Mutating a minibinder against an HPr family phosphocarrier protein

The target was an HPr family phosphocarrier protein from Lachnospiraceae.

Target sequence: MKKESIEILAPEGLHARPAGVIVKEAAKFASEIKLAKGAKEVNAKKLISVLSLGAKKGEVVVLTVEGADEDAAFDKIKTLILEAE

Starting binder sequence: SSIEIDPDRIRIEVELDGREYEILVTKYDRGRIEAAVSADDNDFVVDVEDIGDDPEAWRELLRENLDLDEDDEDAIEQIIRMLRAAIEFLRAQ

Backbone model:
């Protein structure tokens, strides 16, 4: 299991465009991928769930990845979150 | 069924004809609005300005992305009414 806090840098947070990219890439991995903000935790493979997290610029999300391909999945999704525009 | 209303976001959960729908409308910086809709395992999100006020464009979007057909037209029309009301509410904020 890999788990890390990541600050959202995207000006409009995890809106439609970055959320769509994250979900599309997350779906390619066998690992369970979760994003949390505060007490809310969502499946990063479901678009409306990621959008409903309401993650805004300057907020911190917790990325949790667990599975056979967790190292590759974690690195990819973390990069997508950090590079979100 | 539930409705959650915040200054910049409206979330509606509703069951129509035995199927559960979730609608999320969010207002971002400078008034840009995104609308997301899900049914079962299908979902989509769009920038509302890309679709405009054309009801037929909204019907086609819902049918194609949620795998709905003519048997779902009553649900589609209700979803469009909810989307319009949510968008108008957020634009007034």
């Amino acid at each position: 299991m890999k788990k890390e806090s990541i600050e959202i840098l995207a000006p409009e947070g995890l809106h439609a465009r970055p959320a769509g990219v994250i979900v599309k890439e997350a779906a390619k991995f066998a690992s369970e991928i979760k994003l949390a903000k505060g007490a809310k935790e969502v499946n990063a493979k479901k678009l409306i769930s990621v959008l409903s997290l309401g993650a805004k610029k300057g907020e911190v999300v917790v990325l949790t990845v667990e599975g056979a391909d967790e190292d590759a999945a974690f690195d990819k999704i973390k990069t997508l979150i950090l590079e979100a525009e | 069924s539930s409705i959650e209303i915040d200054p910049d976001r409206i979330r509606i959960e509703v069951e129509l004809d035995g199927r559960e729908y979730e609608i999320l409308v969010t207002k971002y910086d400078r008034g840009r609005i995104e609308a997301a809709v899900s049914a079962d395992d299908n979902d989509f999100v769009v920038d509302v300005e890309d679709i405009g006020d054309d009801p037929e464009a909204w019907r086609e979007l819902l049918r194609e992305n949620l795998d709905l057909d003519e048997d779902d037209e009553d649900a589609i029309e209700q979803i469009i009414r909810m989307l319009r009301a949510a968008i108008e509410f957020l634009r007034a904020q």

Every structure and binding outcome described here was computed rather than measured.

Design 1. We began with R11L. The binder's Arg11, on strand 2, sat near a like charge, the target's Lys40. When the mutation was introduced, predicted binding improved. Leu11 only grazed target Ile48, and elsewhere the binder lost Leu24's packing on Ile48 and Glu34's hydrogen bond to target His15. The gain probably came from relieving charge repulsion. This became the working design.

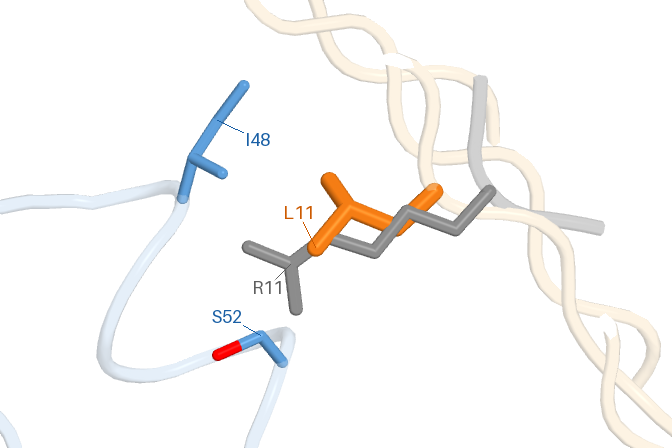
R11L near target Ile48 and Ser52, with the old side chain gray, the new one orange and target residues blue. Each close-up shows one of several predicted models, with close polar atoms joined by dashes; the description keeps to bonds found in a majority of the models.

Design 2. Next came R32K, E34L and A36L, all on strand 4. Arg32 had formed a salt bridge with target Glu12, Glu34 had packed on target Ala16 and hydrogen-bonded to its backbone, and Ala36 had touched target Ile48. This variant was predicted to bind far less tightly than the working design. No reliable complex emerged. Leucine cannot make Glu34's hydrogen bond, but any of the mutations could have been responsible.

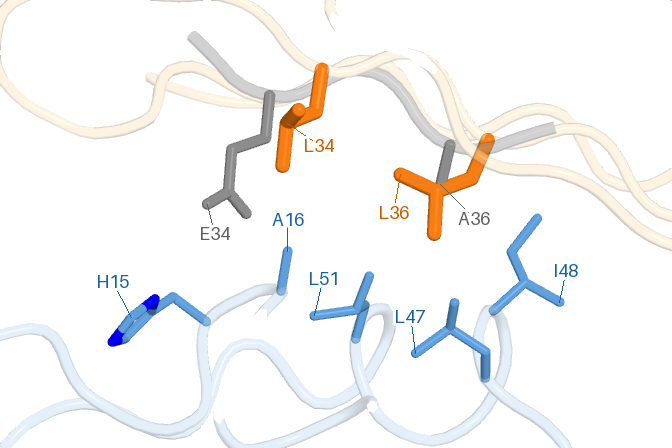
A36L and E34L near target His15, Ala16 and Ile48.

Design 3. Here the mutations were Y28N, R32Y and D43Q. Tyr28 had rested against target Glu12 and His15, Arg32 had paired with Glu12, and Asp43 had touched target Leu47. Compared with the working design, this binder showed a large loss of predicted affinity. Its placement was uncertain, though disturbing both partners of Glu12 at once may have been costly.

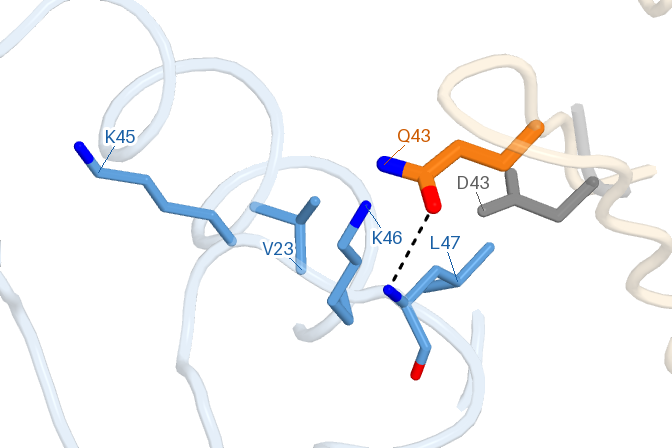
D43Q near target Lys45, Lys46 and Leu47.

Design 4. We turned to L24F, R32I and E34Q. Leu24 had lain against target Leu51 and Ser52, while Arg32 and Glu34 held target Glu12 and Ala16, respectively. Modelled binding suffered badly. Phe24 packed on target Ile48 and Leu51, Ile32 made no lasting contact, and Gln34 touched Ala16 without the hydrogen bond. The binder also lost Asp8's salt bridge to target Lys56 and Val45's contact with Leu51. The missing polar links were a plausible cause.

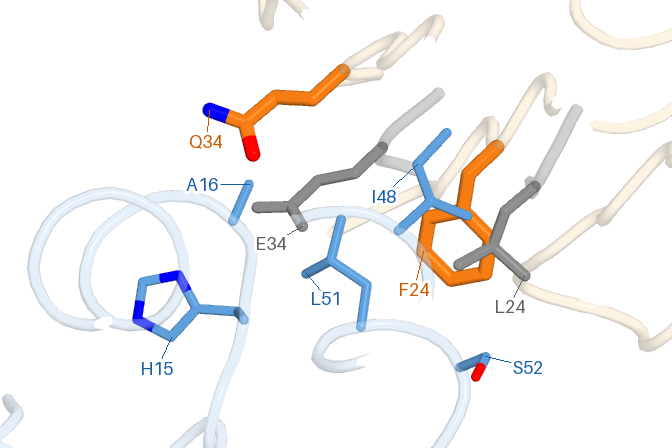
L24F and E34Q near target Ala16, Ile48, Leu51 and Ser52.

Design 5. This design combined L11Q, R32D and E34F, replacing the leucine that grazed target Ile48 and, again, the partners of target Glu12 and Ala16. Predicted binding afterward was much weaker. Gln11 brushed target Ser52, and Leu24 regained Ile48. However, Asp32 put a negative charge beside Glu12, and Phe34 packed on Ala16 with no hydrogen bond. Both changes likely hurt.

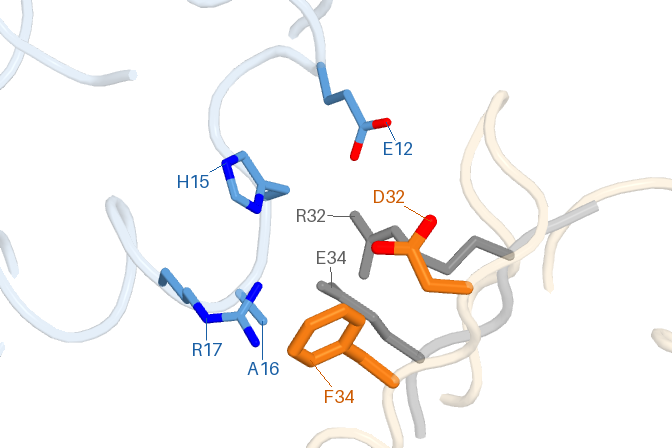
E34F and R32D near target Glu12, His15, Ala16 and Arg17.

Design 6. Now consider R9M, D29Q and S38F. Arg9, though close to target Lys40, had hydrogen-bonded to the backbone of target Ser52. Asp29 had skimmed target Pro11 and Glu12, and Ser38 had packed on target Ile48. With these mutations, computed binding declined steeply, and the binder found no dependable position. Methionine may have forfeited a useful hydrogen bond, or phenylalanine may have crowded Ile48.

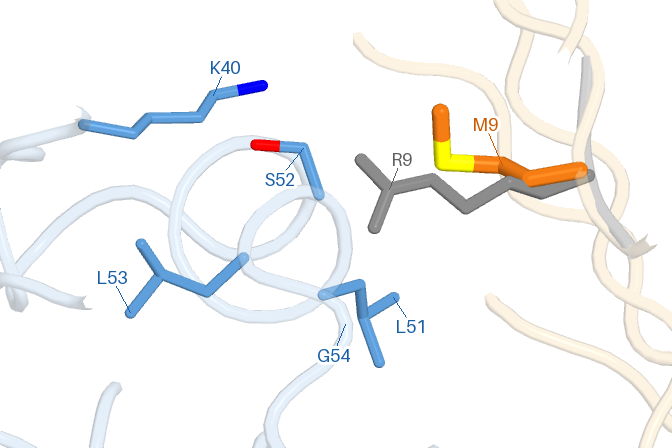
R9M, with the variant laid onto the earlier design's pose, near target Lys40, Leu51 and Ser52.

Design 7. The next set was R32Q, D43Y and V45M. Arg32 had paired with target Glu12, while on strand 5 Asp43 touched target Leu47 and Val45 covered target Ala16, Leu47 and Leu51. The variant was expected to bind much less tightly. With no trustworthy complex to inspect, the cause stayed unresolved.

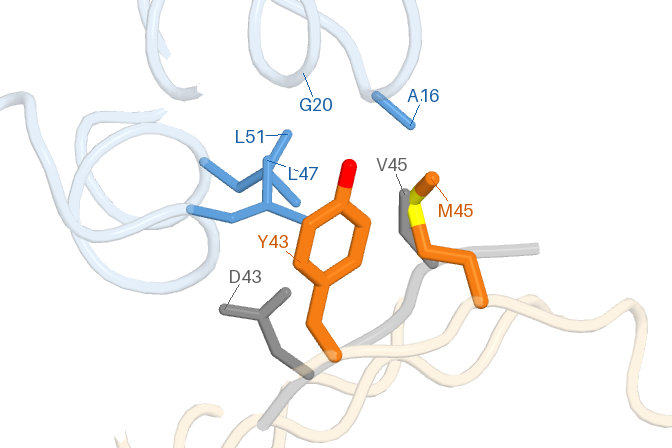
V45M and D43Y near target Ala16, Gly20, Leu47 and Leu51.

Design 8. The lone mutation D29P replaced a loop aspartate at the fringe of target Pro11 and Glu12. Against the working design, it showed a loss of predicted affinity. Pro29 just reached Glu12, and so small a change in contacts did not explain the result.

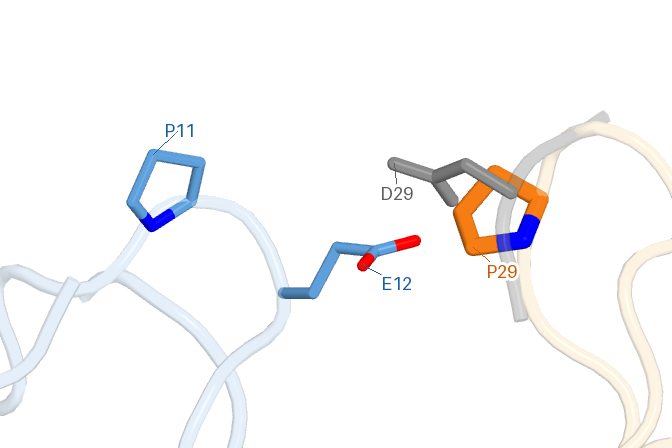
D29P near target Pro11 and Glu12.

Design 9. Then came E22H, L24R and D40F. Glu22 had packed on target Ile48, Leu24 on target Leu51 and Ser52, and Asp40 had grazed target Lys46. Predicted binding suffered severely, and the model could not settle on an arrangement. A charged arginine facing a greasy patch was one plausible culprit. Design 1 remained the working design.

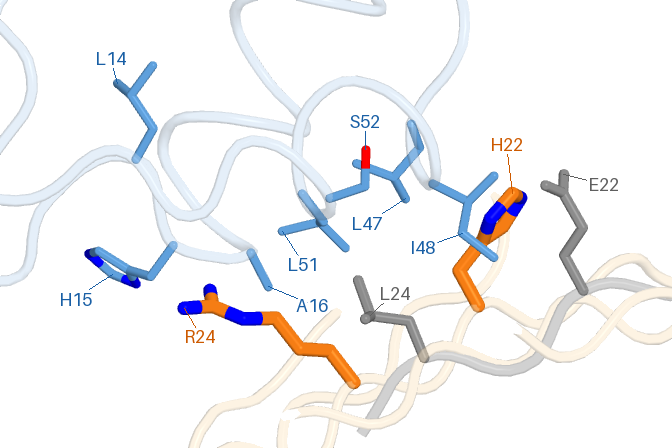
L24R and E22H near target Ile48, Leu51 and Ser52.

Design 10. We moved to D6E, Y28R and V45W. Asp6 had no lasting target contact, Tyr28 had lain on target Glu12 and His15, and Val45 on target Ala16, Leu47 and Leu51. Modelled binding afterward was stronger. Glu6 stayed clear of the target. Arg28 kept the tyrosine's packing and took over the Glu12 salt bridge from Arg32, while Trp45 spanned Ala16, Arg17 and Leu47 on the target's helices.

Elsewhere, binder Arg9 gained a hydrogen bond to Leu51's backbone, Glu34 recovered its bond to His15, Leu24 traded target Ser52 for Ile48, and Ser38 left Ile48. The broad indole and the relocated charge may both have helped, but neither was tested alone. This became the working design.

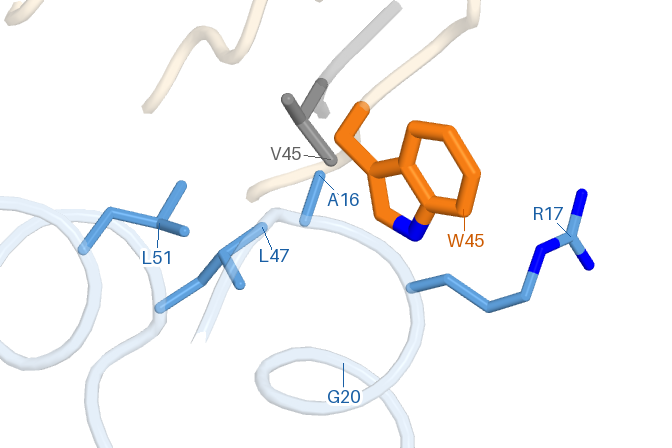
V45W near target Ala16, Arg17, Leu47 and Leu51.

Design 11. D40G removed a loop side chain that by now had no consistent target contact. When it was introduced, predicted binding held roughly steady. Gly40 just brushed target Lys46, suggesting that this position contributed little. We kept Asp40.

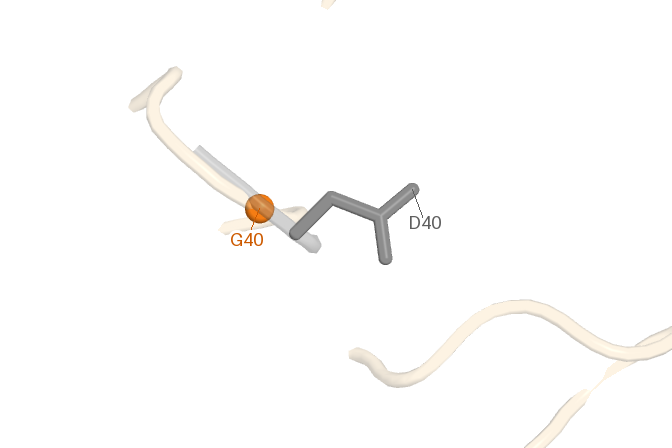
D40G, with no target residue close enough to be drawn.

Design 12. E34Y replaced the glutamate that packed on target Ala16 and hydrogen-bonded to its backbone and to target His15. This variant was predicted to bind far less tightly. Tyr34 retained only the packing, and binder Arg9 lost its bonds to the backbone of target Leu51 and Ser52. Here position 34 was tested alone, and the result suggested that a carboxylate accepting hydrogen bonds helped seat the whole binder. We kept Glu34.

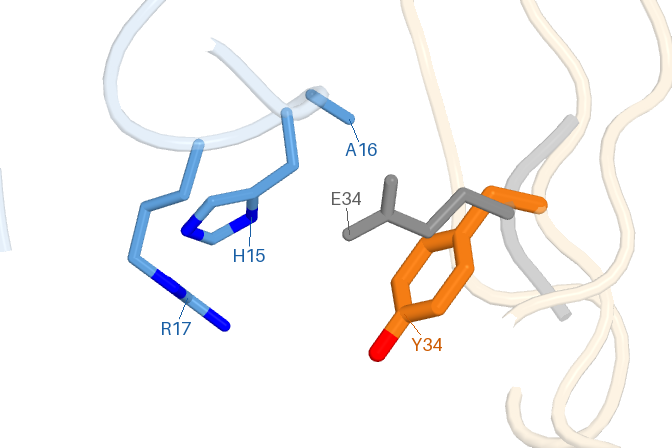
E34Y near target His15, Ala16 and Arg17.

Design 13. D29P returned, together with R30S and V37F. Asp29 now sat near the like charge of target Glu12, Arg30 had no stable contact, and Val37 grazed target Ile48. Compared with the working design, this binder showed a gain in predicted affinity. Pro29 packed on Glu12, and Ser30's backbone hydrogen-bonded to it. Phe37 still only skimmed Ile48, but Ser38 regained its packing there.

The loop seemed to fit Glu12 better without the repelling aspartate. Since D29P alone had hurt in design 8, any benefit from proline probably depended on the surrounding mutations. This became the working design.

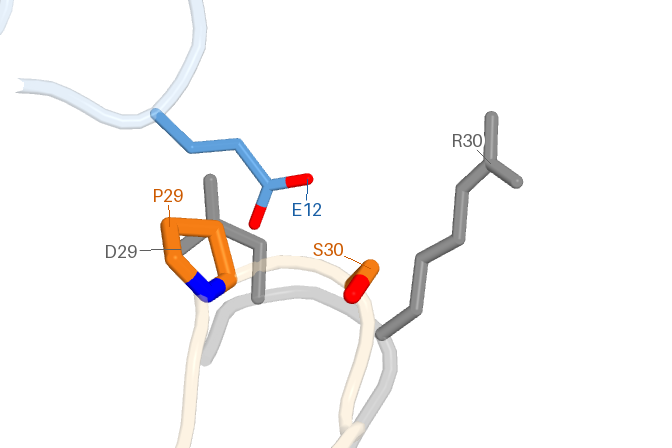
D29P and R30S near target Glu12.

Design 14. Next were E22L, F37L and W45I. Glu22 had packed on target Ile48, Phe37 had brushed it, and Trp45 had covered target Ala16, Arg17 and Leu47. Computed binding suffered heavily, leaving no credible complex. Losing the indole's surface may have mattered, although the mutations could not be separated.

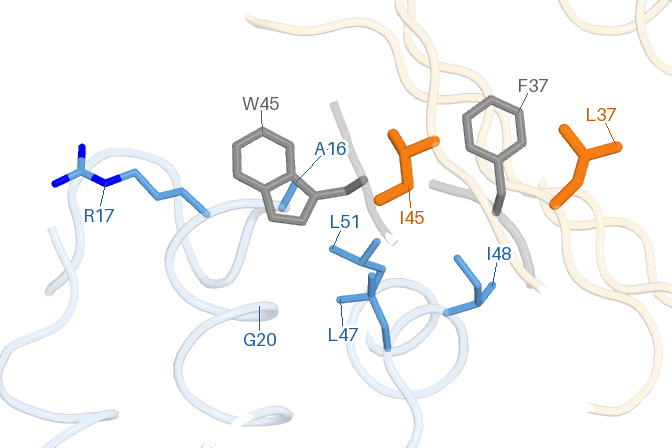
W45I and F37L near target Ala16, Arg17, Leu47 and Ile48.

Design 15. R9Q replaced the arginine that packed on target Ser52 and hydrogen-bonded to the backbone there and at Leu51. Predicted binding afterward was about the same. Gln9 kept the Leu51 bond, so a neutral donor apparently sufficed. Arg9 stayed in the working design.

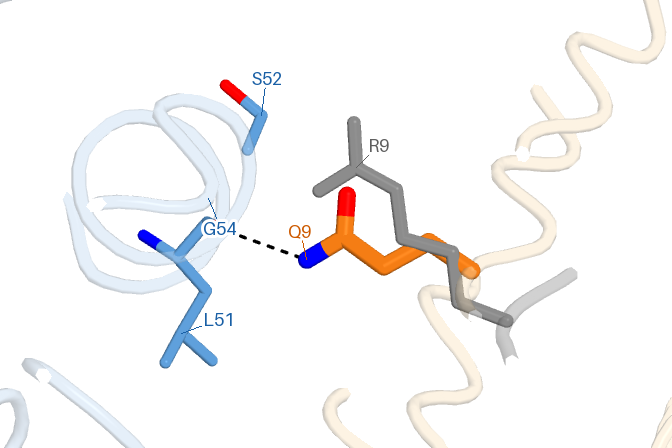
R9Q near target Leu51, Ser52 and Gly54.

Design 16. R28K changed the residue that packed on target Glu12 and His15 and formed a salt bridge with Glu12. With lysine introduced, modelled binding held about level. Lys28 preserved those contacts, presumably because it too carries a positive charge on a long chain. We kept Arg28.

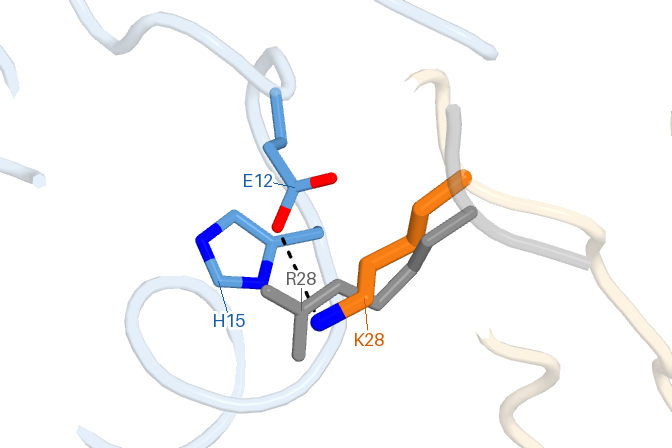
R28K near target Glu12 and His15.

Design 17. This design carried E4R, E22S and R28Y. Glu4 had no lasting target contact, Glu22 had touched target Ile48, and Arg28 had engaged target Glu12 and His15. It was predicted to bind about as tightly as the working design. Arg4 stayed clear, Ser22 still touched Ile48, and Tyr28 kept the packing without the salt bridge. Binder Pro29 and Ser30 let go of Glu12, but Arg32 paired with it again, perhaps compensating. These mutations were not adopted.

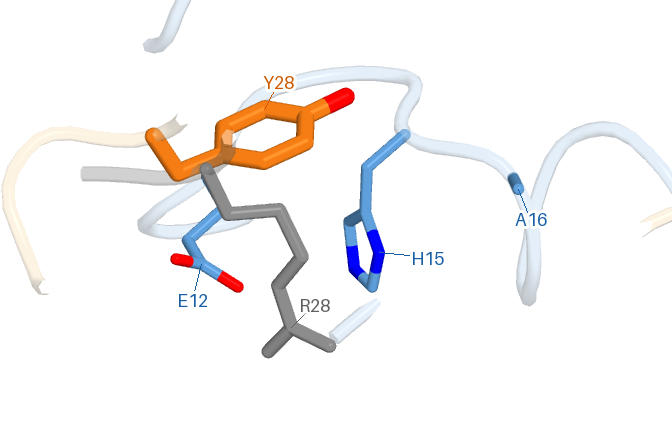
R28Y near target Glu12, His15 and Ala16.

The best overall was design 13, carrying D6E, R11L, Y28R, D29P, R30S, V37F and V45W. Its interface was modelled with confidence, and its predicted binding was far better than that of the starting binder.

Final binder sequence: SSIEIEPDRILIEVELDGREYEILVTKRPSGRIEAAFSADDNDFWVDVEDIGDDPEAWRELLRENLDLDEDDEDAIEQIIRMLRAAIEFLRAQ

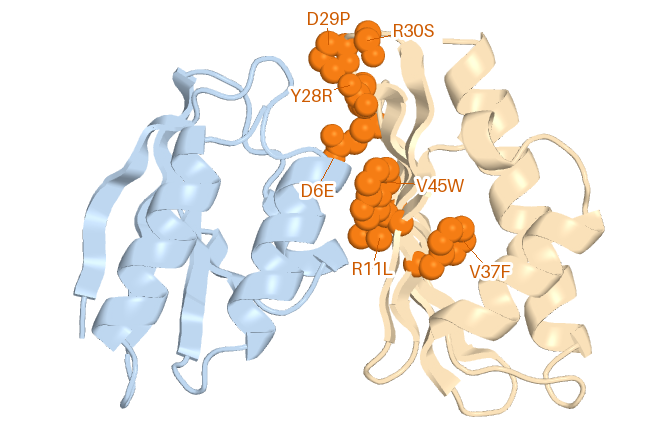
The whole final complex, with the target pale blue, the binder pale orange and side chains that differ from the start as orange spheres.

So what did this target want? The predictions favored glutamate at binder position 34, facing target His15 and the backbone of Ala16. They favored a positive partner for target Glu12, supplied by arginine or lysine at 28 or by arginine at 32, and a hydrogen-bond donor at 9, arginine or glutamine, for the backbone around target Leu51.

The target's hydrophobic patch was covered by binder Leu24 on Ile48 and Leu51, small residues at 36 and 38 on Ile48, and Asp43 and Trp45 on Leu47, with the tryptophan also reaching Ala16 and Arg17. These positions were varied only in combinations, so their individual preferences remained tentative. At the edges, binder Asp8 and Asp41 formed salt bridges with target Lys56 and Lys46.

The predictions argued against replacing Glu34, leaving arginine at 11 beside target Lys40, or adding proline at 29 without supporting changes. Less certainly, they discouraged an acid at 32, a charge at 24 and added bulk at 36 or 38.